Biochemist: The target is a ribosomal protein eL8/eL30/eS12/Gadd45 domain-containing protein from the Mycoplasma mycoides group: MQKDKLLKAIGMAYTSNNLITGFRLLEEIKLKKVKFVILSSDMGLAQQKKYINKCLSRNIECVFNVLTKQELSKACGKDILVAIGLKDDNFIKLIKSNL

The starting antibody Fv, numbered sequentially along each chain, is: VH: EVQLVESGGGLVQPGGSLRLSCAASGFKIYPLVMNWVRQAPGKGLEWVGEITLHDGKYTTHYAESVKGRFTISRDDSKNSLYLQMNSLKTEDTAVYYCARLRNSNVISYDPAYRKYPWGQGTTVTVSS VL: DIVMTQTPLSLSVTPGQPASISCKSSQSLLNRRGKNLLNWVLQKPGQSPQRLIYEASNRDSGVPDRFSGSGSGTDFTLKISRVEAEDVGVYYCMQTLGLITFGQGTKLEIK

Here is the predicted structure of the unmutated complex.
């Protein structure tokens, strides 16, 4: 894993409005409007299970235990982020290449 | 190191019951699909069943040869998988493996989760 | 259930020579994402099974490049370009599209 390049790629996706975050992420997962999800490694267990269950049932690729909330938030500025989603294939490819 | 270890095999009479355990180490079985596979003496591999997580509930599927007699369960807090075998027949004599067989779209990108381990097997003998 | 048929069931090969194993499924193993959910598994003598190939053609980590998988839909092939003594064992194809099923196995021996 190339963590610095990963965080830069996430930051690029964020500044270009290609990240789905916050309340809308879970709804976009439910509707299968996202293709790739990153969960923070230190989110609460109940919340983690909620996201994992939805990703599994929608067959959406989901990774966890990669980045902390602090790392995600730093990559995207000052917002507190527990999870992020992507639907753009190019950003997904770029991010996955650094995992 | 990623490892699966089965236990609980032994000699049992037809009609009897036996409970197998599978302990995982080096990775978490949650939320993975976990499987039981068996191999009768001198024979090929036969899938026994699986346990999956769907909408927050465990769902099981079984080979027709064991339906109604075998039950798969798991305890994610103990990182363990179980096979309850009831109404055993001589045809159930085999080495039983637990294994991760299906790819998952929910992964840690930890290298441990790119592995698809099989256990060493535990022998069940059903004989008078 | 998806029936998996392997040929040959037994194969005896001189070291250094190629080997080829066929696997045919009773229905297409292509999923909605365009992936063939066909795997090759090796069980060496006295050992537990281990996966060699996934999605028809991808080698698992640590599998020598003399192993190659090919095919699509219902017809799949495992090739060993140069058989070595450590390659002896029973090779199974396994599908994961439906309820998991295995081929009958192909026993590879050295002449």
């Amino acid at each position: 894993m190339q963590k610095d390049k990963l965080l830069k790629a996430i930051g690029m996706a964020y500044t270009s409005n290609n990240l789905i975050t916050g309340f809308r992420l879970l709804e976009e997962i439910k509707l299968k409007k996202v293709k790739f999800v990153i969960l923070s490694s230190d989110m609460g267990l109940a919340q983690q299970k909620k996201y994992i269950n939805k990703c599994l049932s929608r067959n959406i690729e989901c990774v966890f235990n990669v980045l902390t909330k602090q790392e995600l938030s730093k990559a995207c500025g000052k917002d507190i982020l527990v999870a992020i989603g992507l639907k753009d294939d190019n950003f997904i490819k770029l991010i996955k290449s650094n995992l | 190191e990623v490892q699966l270890v089965e236990s609980g095999g032994g000699l049992v009479q037809p009609g009897g019951s036996l409970r197998l355990s599978c302990a995982a180490s080096g990775f978490k079985i949650y939320p993975l699909v976990m499987n039981w596979v068996r191999q009768a003496p001198g024979k090929g591999l036969e899938w026994v069943g699986e346990i999956t997580l769907h909408d927050g509930k465990y769902t099981t599927h079984y080979a027709e040869s064991v339906k109604g007699r075998f039950t798969i369960s798991r305890d994610d807090s103990k990182n363990s998988l179980y096979l309850q075998m009831n109404s055993l027949k001589t045809e159930d004599t085999a080495v039983y493996y637990c294994a991760r067989l299906r790819n998952s779209n929910v992964i840690s990108y930890d290298p441990a989760y790119r592995k698809y381990p099989w256990g060493q097997g535990t022998t069940v003998t059903v004989s008078s | 259930d998806i029936v998996m048929t392997q040929t040959p069931l037994s194969l005896s090969v001189t070291p250094g020579q190629p080997a080829s194993i066929s696997c045919k499924s009773s229905q297409s193993l292509l999923n909605r994402r365009g992936k063939n959910l066909l795997n090759w598994v090796l069980q060496k003598p006295g050992q537990s099974p281990q996966r060699l190939i996934y999605e028809a053609s991808n080698r698992d980590s640590g599998v020598p490049d003399r192993f190659s998988g090919s095919g699509s839909g219902t017809d799949f092939t495992l090739k060993i370009s140069r058989v070595e003594a450590e390659d002896v064992g029973v090779y199974y194809c396994m599908q994961t599209l439906g309820l998991i099923t295995f081929g009958q196995g192909t026993k590879l021996e050295i002449k």

Structural biologist: All structures and binding outcomes here are computed, not measured.

Biochemist: Is binding better after light Arg33→His, in CDR-L1, or not?

Structural biologist: The starting complex is too uncertain to assign contacts. Predicted binding is about the same, and the placement stays unclear, so arginine remains.

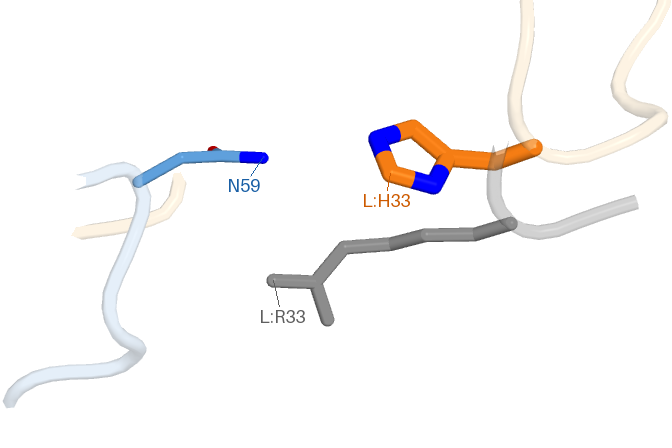
Light Arg33→His near target Asn59, with the old side chain gray, the new one orange and the target blue. In every panel, a dashed line is a polar contact in that particular model; some don't hold up in repeat predictions, and the text doesn't count them.

Biochemist: Does binding rise after heavy Tyr30→Phe + Tyr109→Pro, in CDR-H1 and CDR-H3?

Structural biologist: No, it is predicted to fall, with no reliable structure to explain why.

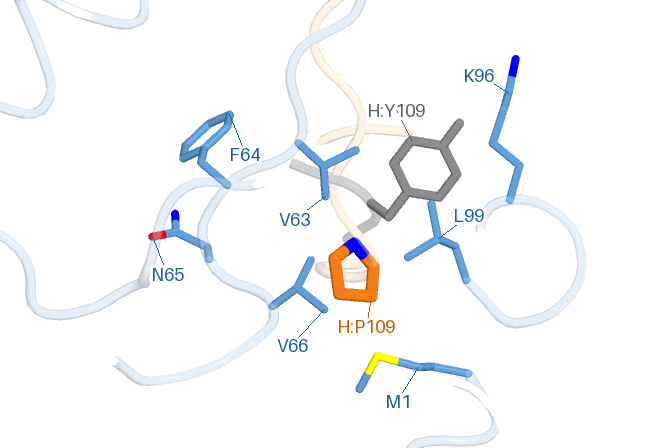
Heavy Tyr109→Pro with target Val63, Phe64, Asn65, Val66 and Leu99.

Biochemist: Is heavy Leu53→Phe, in CDR-H2, deleterious?

Structural biologist: Yes, modelled binding weakens. Where the bulkier ring sits is uncertain.

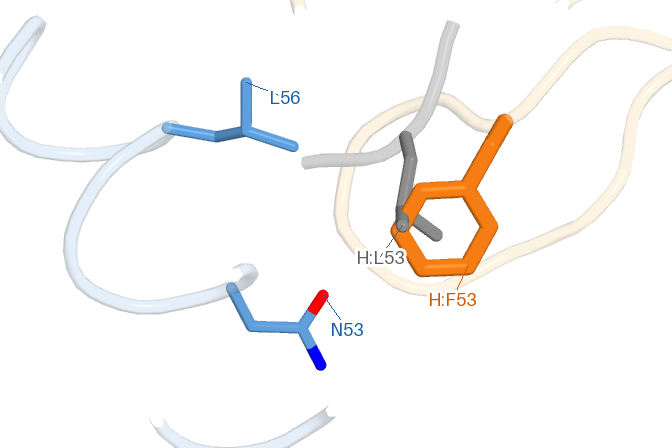
Heavy Leu53→Phe with target Asn53 and Leu56.

Biochemist: Does heavy Val106→Thr + Ser108→Glu, in CDR-H3, sacrifice binding strength?

Structural biologist: Yes, predicted strength drops. This more polar loop cannot be placed reliably either, so we keep the start.

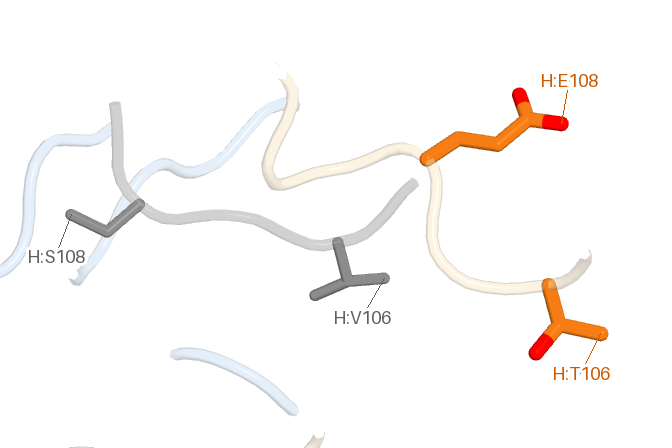
Heavy Val106→Thr + Ser108→Glu, with the old binder superimposed on the new pose.

Biochemist: Is binding better after heavy Asn103→Tyr, also in CDR-H3?

Structural biologist: Far better, by prediction, and this becomes the working design. The complex is now well defined, yet the tyrosine only grazes target Glu61. That hardly explains the gain, though the ring may help shape the loop.

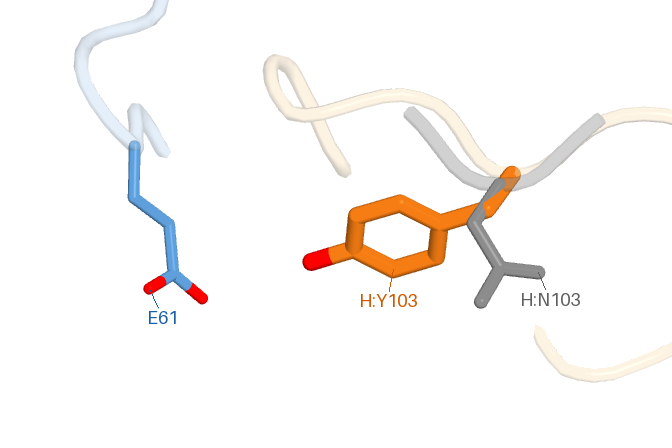
Heavy Asn103→Tyr with target Glu61.

Biochemist: Does binding rise after heavy Val106→Ile?

Structural biologist: The valine nestles between target helix residues Ile52, Cys55 and Leu56 and strand residues Cys62 and Phe64. Predicted binding falls. Isoleucine misses target Cys55, and heavy Asn105 loses target Leu56, suggesting that the extra carbon fits awkwardly in this version of the loop.

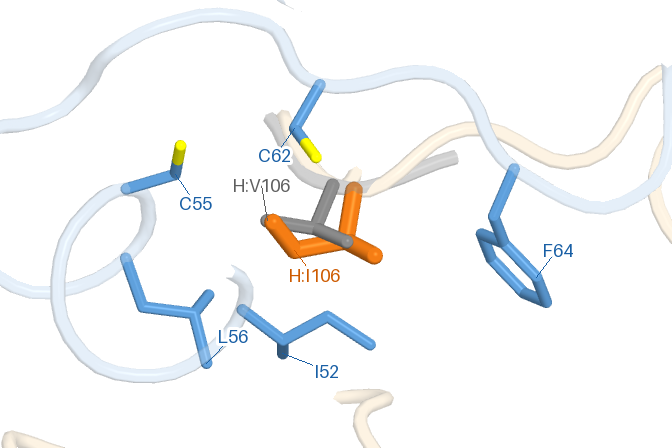
Heavy Val106→Ile with target Ile52, Cys55, Leu56, Cys62 and Phe64.

Biochemist: Is heavy Tyr30→Phe deleterious by itself?

Structural biologist: The tyrosine rests against target Lys49 and Ile52. The change is predicted to be strongly deleterious. Phenylalanine keeps both contacts, but hydrogen bonds from heavy Asp55 to target Ser57 and heavy Ser108 to target Asn65 disappear. The hydroxyl may help seat the whole antibody.

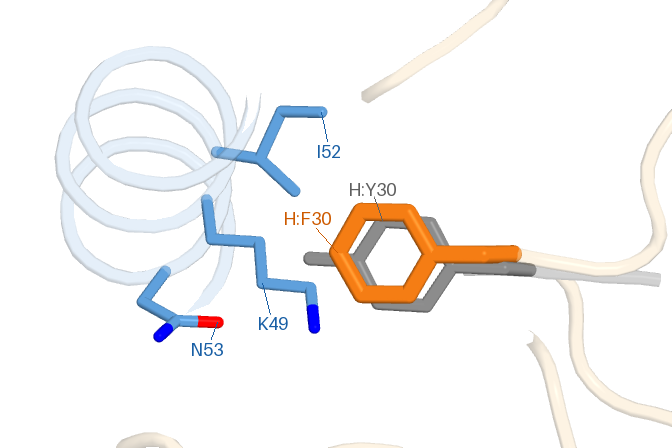
Heavy Tyr30→Phe with target Lys49, Ile52 and Asn53.

Biochemist: Does heavy Ser108→Thr sacrifice strength?

Structural biologist: The serine touches target Phe64 and hydrogen-bonds to Asn65. Much of the predicted strength is sacrificed. Threonine touches both without that bond, and the heavy Tyr109 backbone also loses its bond to target Asn65. Branching beside the backbone probably upsets the geometry.

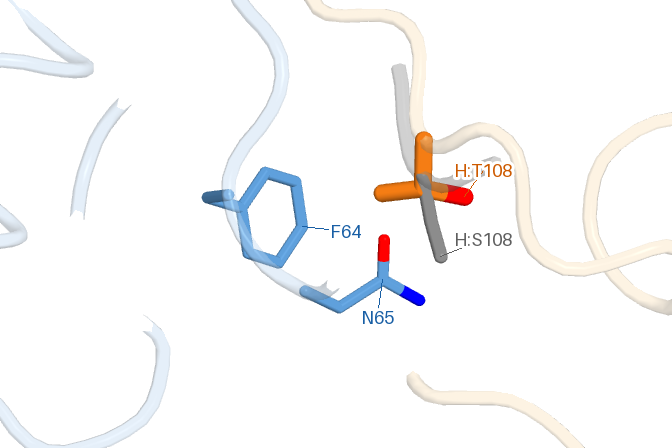
Heavy Ser108→Thr with target Phe64 and Asn65.

Biochemist: Is binding better after heavy Tyr103→Arg + Ser108→Gln, or not?

Structural biologist: The tyrosine skims target Glu61, and the serine bonds to target Asn65. Expected binding is far worse. The candidate has no dependable placement, and neither substitution can be singled out.

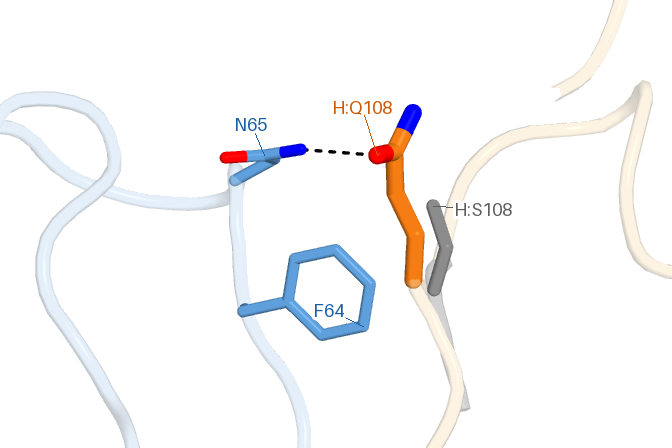
Heavy Ser108→Gln with target Phe64 and Asn65.

Biochemist: Does binding rise after heavy Tyr30→Phe + Asn105→Ala?

Structural biologist: The tyrosine meets target Lys49 and Ile52, while the CDR-H3 asparagine hydrogen-bonds to the target backbone at Cys55 and Ile60 and touches Leu56 and Asn59. Computed binding falls sharply. Alanine retains only the contact with target Asn59 and a backbone bond to Cys62. It may be too small, but the phenylalanine is already costly alone.

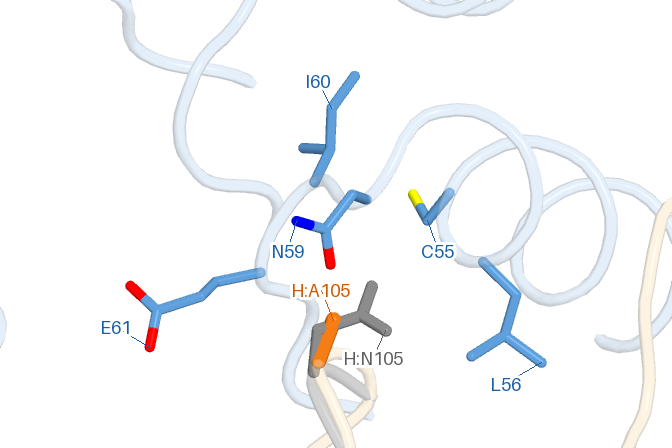
Heavy Asn105→Ala with target Cys55, Leu56, Asn59 and Ile60.

Biochemist: Is heavy Pro31→Tyr + Asp55→Asn deleterious?

Structural biologist: The CDR-H1 proline lies against target Ile52 and Phe64, and the CDR-H2 aspartate bonds to target Ser57. The pair is severely deleterious in the prediction, leaving no trustworthy arrangement. Added bulk or lost charge could be responsible.

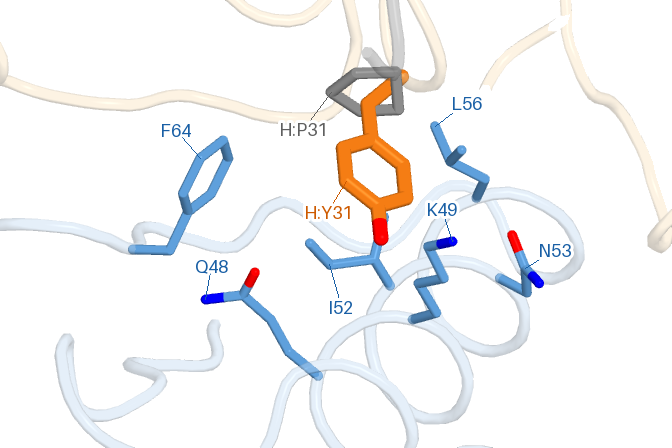
Heavy Pro31→Tyr with target Lys49, Ile52, Leu56 and Phe64.

Biochemist: Does heavy Asn105→Val + Ser108→Asn sacrifice strength?

Structural biologist: Beforehand, the asparagine bonds to the target backbone and the serine to target Asn65. Predicted strength improves, making this the working design. Valine gives up the side-chain bonds but still touches target Asn59 and Ile60 and pairs with the Cys62 backbone. Heavy Asn108 contacts target Phe64 and Asn65, keeping the hydrogen bond, while the heavy Tyr109 backbone switches from target Asn65 to the Phe64 backbone. Together, the substitutions may improve pairing along the strand.

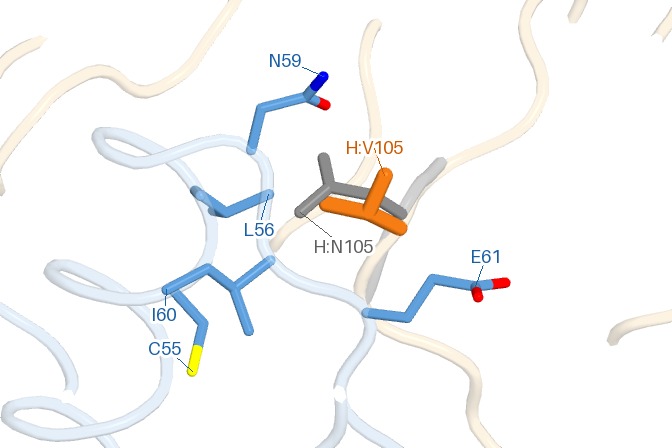
Heavy Asn105→Val with target Cys55, Leu56, Asn59 and Ile60.

Biochemist: Is binding better after heavy Asp55→Glu + Val106→Trp?

Structural biologist: The aspartate now forms a salt bridge with target Lys54, and the valine meets target Ile52, Leu56 and Phe64. Modelled binding is far worse, and the placement becomes uncertain. Tryptophan may overfill the groove, though its effect is not isolated.

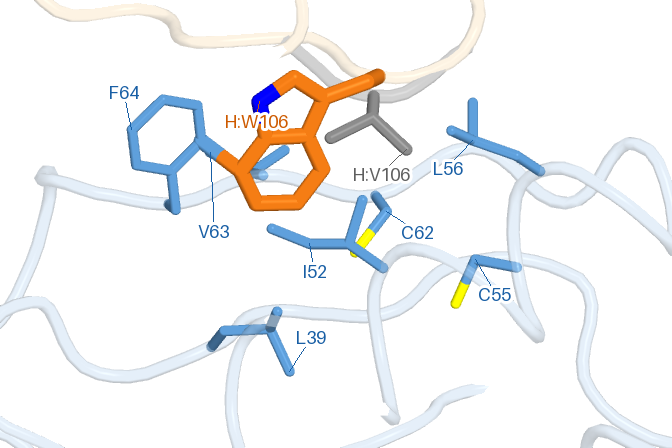
Heavy Val106→Trp with target Ile52, Cys55, Leu56, Cys62 and Phe64.

Biochemist: Does binding rise after heavy Asn108→Phe?

Structural biologist: The asparagine touches target Phe64 and bonds to Asn65. Predicted binding falls steeply. The ring contacts only target Phe64, which apparently cannot make up for the lost polar interaction.

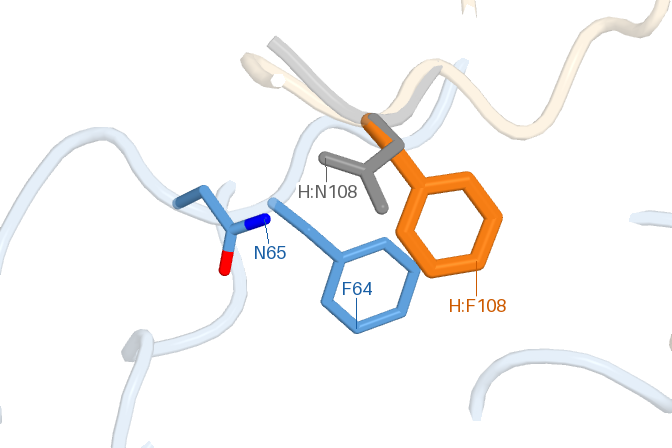
Heavy Asn108→Phe with target Phe64 and Asn65.

Biochemist: Is heavy Tyr30→Lys + Asp110→Phe deleterious?

Structural biologist: The tyrosine leans on target Lys49 and Ile52, while the CDR-H3 aspartate just brushes target Asn65. The predicted harm is large, and no clear binding mode remains. Lysine might repel target Lys49, but either substitution could contribute.

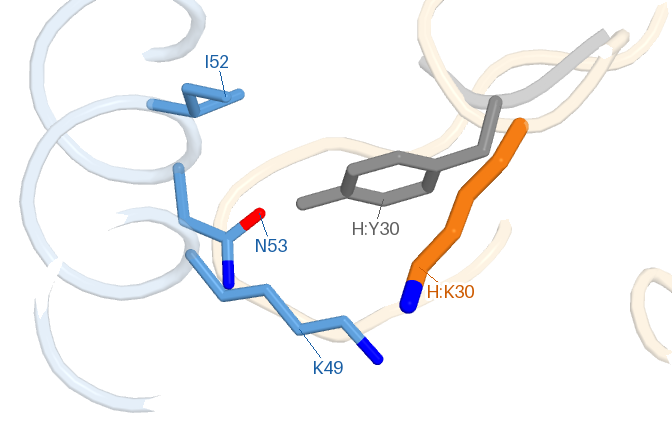
Heavy Tyr30→Lys, superimposed on the earlier design's pose, with target Lys49, Ile52 and Asn53.

Biochemist: Does heavy Asn108→Leu sacrifice strength?

Structural biologist: The amide bonds to target Asn65, beside Phe64. Computed strength drops greatly. Leucine, similar in size, touches both but cannot make that bond, and heavy Ile107 and Tyr109 lose their backbone bonds to target Phe64. The amide may help keep the strands aligned.

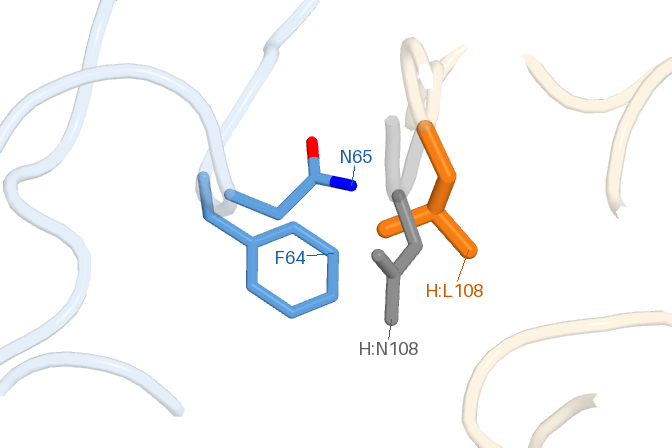
Heavy Asn108→Leu with target Phe64 and Asn65.

Biochemist: Is binding better after heavy Asp55→Gly + Val106→Leu, or not?

Structural biologist: The aspartate engages target Lys54 and Ser57, and the valine target Ile52, Leu56 and Phe64. Expected binding is far worse. Glycine makes no consistent contact, leucine trades target Phe64 for Cys62, and heavy Tyr109 loses its backbone bond to target Phe64. Both the missing side chain and the altered fit may matter.

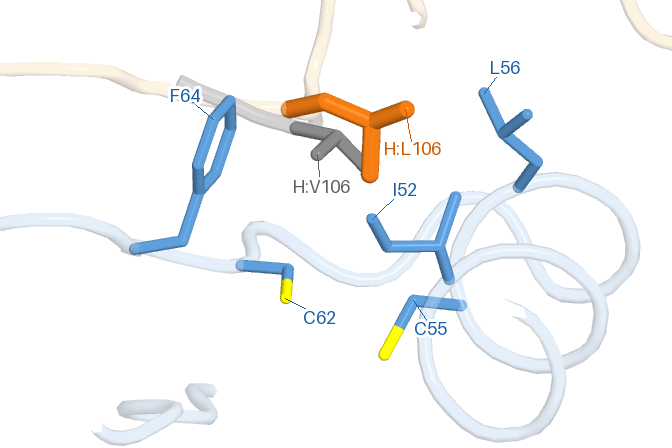
Heavy Val106→Leu with target Ile52, Leu56, Cys62 and Phe64.

Biochemist: Does binding rise after heavy Val106→Ile + Tyr109→Met?

Structural biologist: The valine occupies that same groove, and the tyrosine covers target Val63, Val66 and Leu99. Predicted binding rises, so this becomes the working design. Isoleucine adds target Cys55 and Cys62, and methionine preserves the tyrosine's contacts, although heavy Asp55 loses its salt bridge. Since isoleucine alone is unfavorable in the earlier loop, its fit probably depends on its neighbors, or methionine supplies the gain.

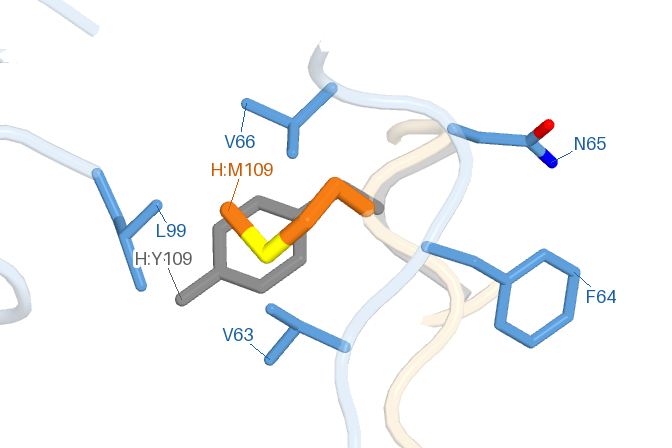
Heavy Tyr109→Met with target Val63, Phe64, Val66 and Leu99.

Biochemist: Which candidate ranks highest overall?

Structural biologist: That one, with predicted binding far above the start. It carries heavy Asn103→Tyr + Asn105→Val + Val106→Ile + Ser108→Asn + Tyr109→Met: VH: EVQLVESGGGLVQPGGSLRLSCAASGFKIYPLVMNWVRQAPGKGLEWVGEITLHDGKYTTHYAESVKGRFTISRDDSKNSLYLQMNSLKTEDTAVYYCARLRYSVIINMDPAYRKYPWGQGTTVTVSS VL: DIVMTQTPLSLSVTPGQPASISCKSSQSLLNRRGKNLLNWVLQKPGQSPQRLIYEASNRDSGVPDRFSGSGSGTDFTLKISRVEAEDVGVYYCMQTLGLITFGQGTKLEIK

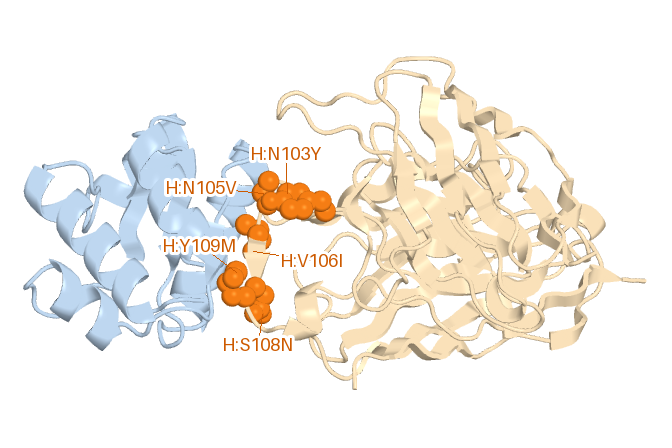
The final complex, with the target pale blue, the binder pale orange and side chains differing from the start as orange spheres.

Biochemist: What does this target want from a binder?

Structural biologist: The predictions favor a CDR-H3 that pairs with the target strand at Cys62 and Phe64, through the backbones of heavy Val105, Ile107 and Met109. Heavy 106 suits valine or, depending on its neighbors, isoleucine in the hydrophobic groove between helix and strand. Heavy 108 needs a compact polar side chain bonding to target Asn65, and heavy 109 a sizable hydrophobic one over target Val63, Val66 and Leu99.

Tyrosine is favored at heavy 103, where it ends up hydrogen-bonded to target Glu61, and at heavy 30, against the helix. Heavy Pro31 and Leu53 also cover that helix, while light Arg33 bonds to the target Asn59 backbone.

The predictions argue against phenylalanine at heavy 30 and threonine, leucine or phenylalanine at heavy 108. Tryptophan or leucine at heavy 106 and proline at heavy 109 also look risky, though that evidence comes only from paired substitutions.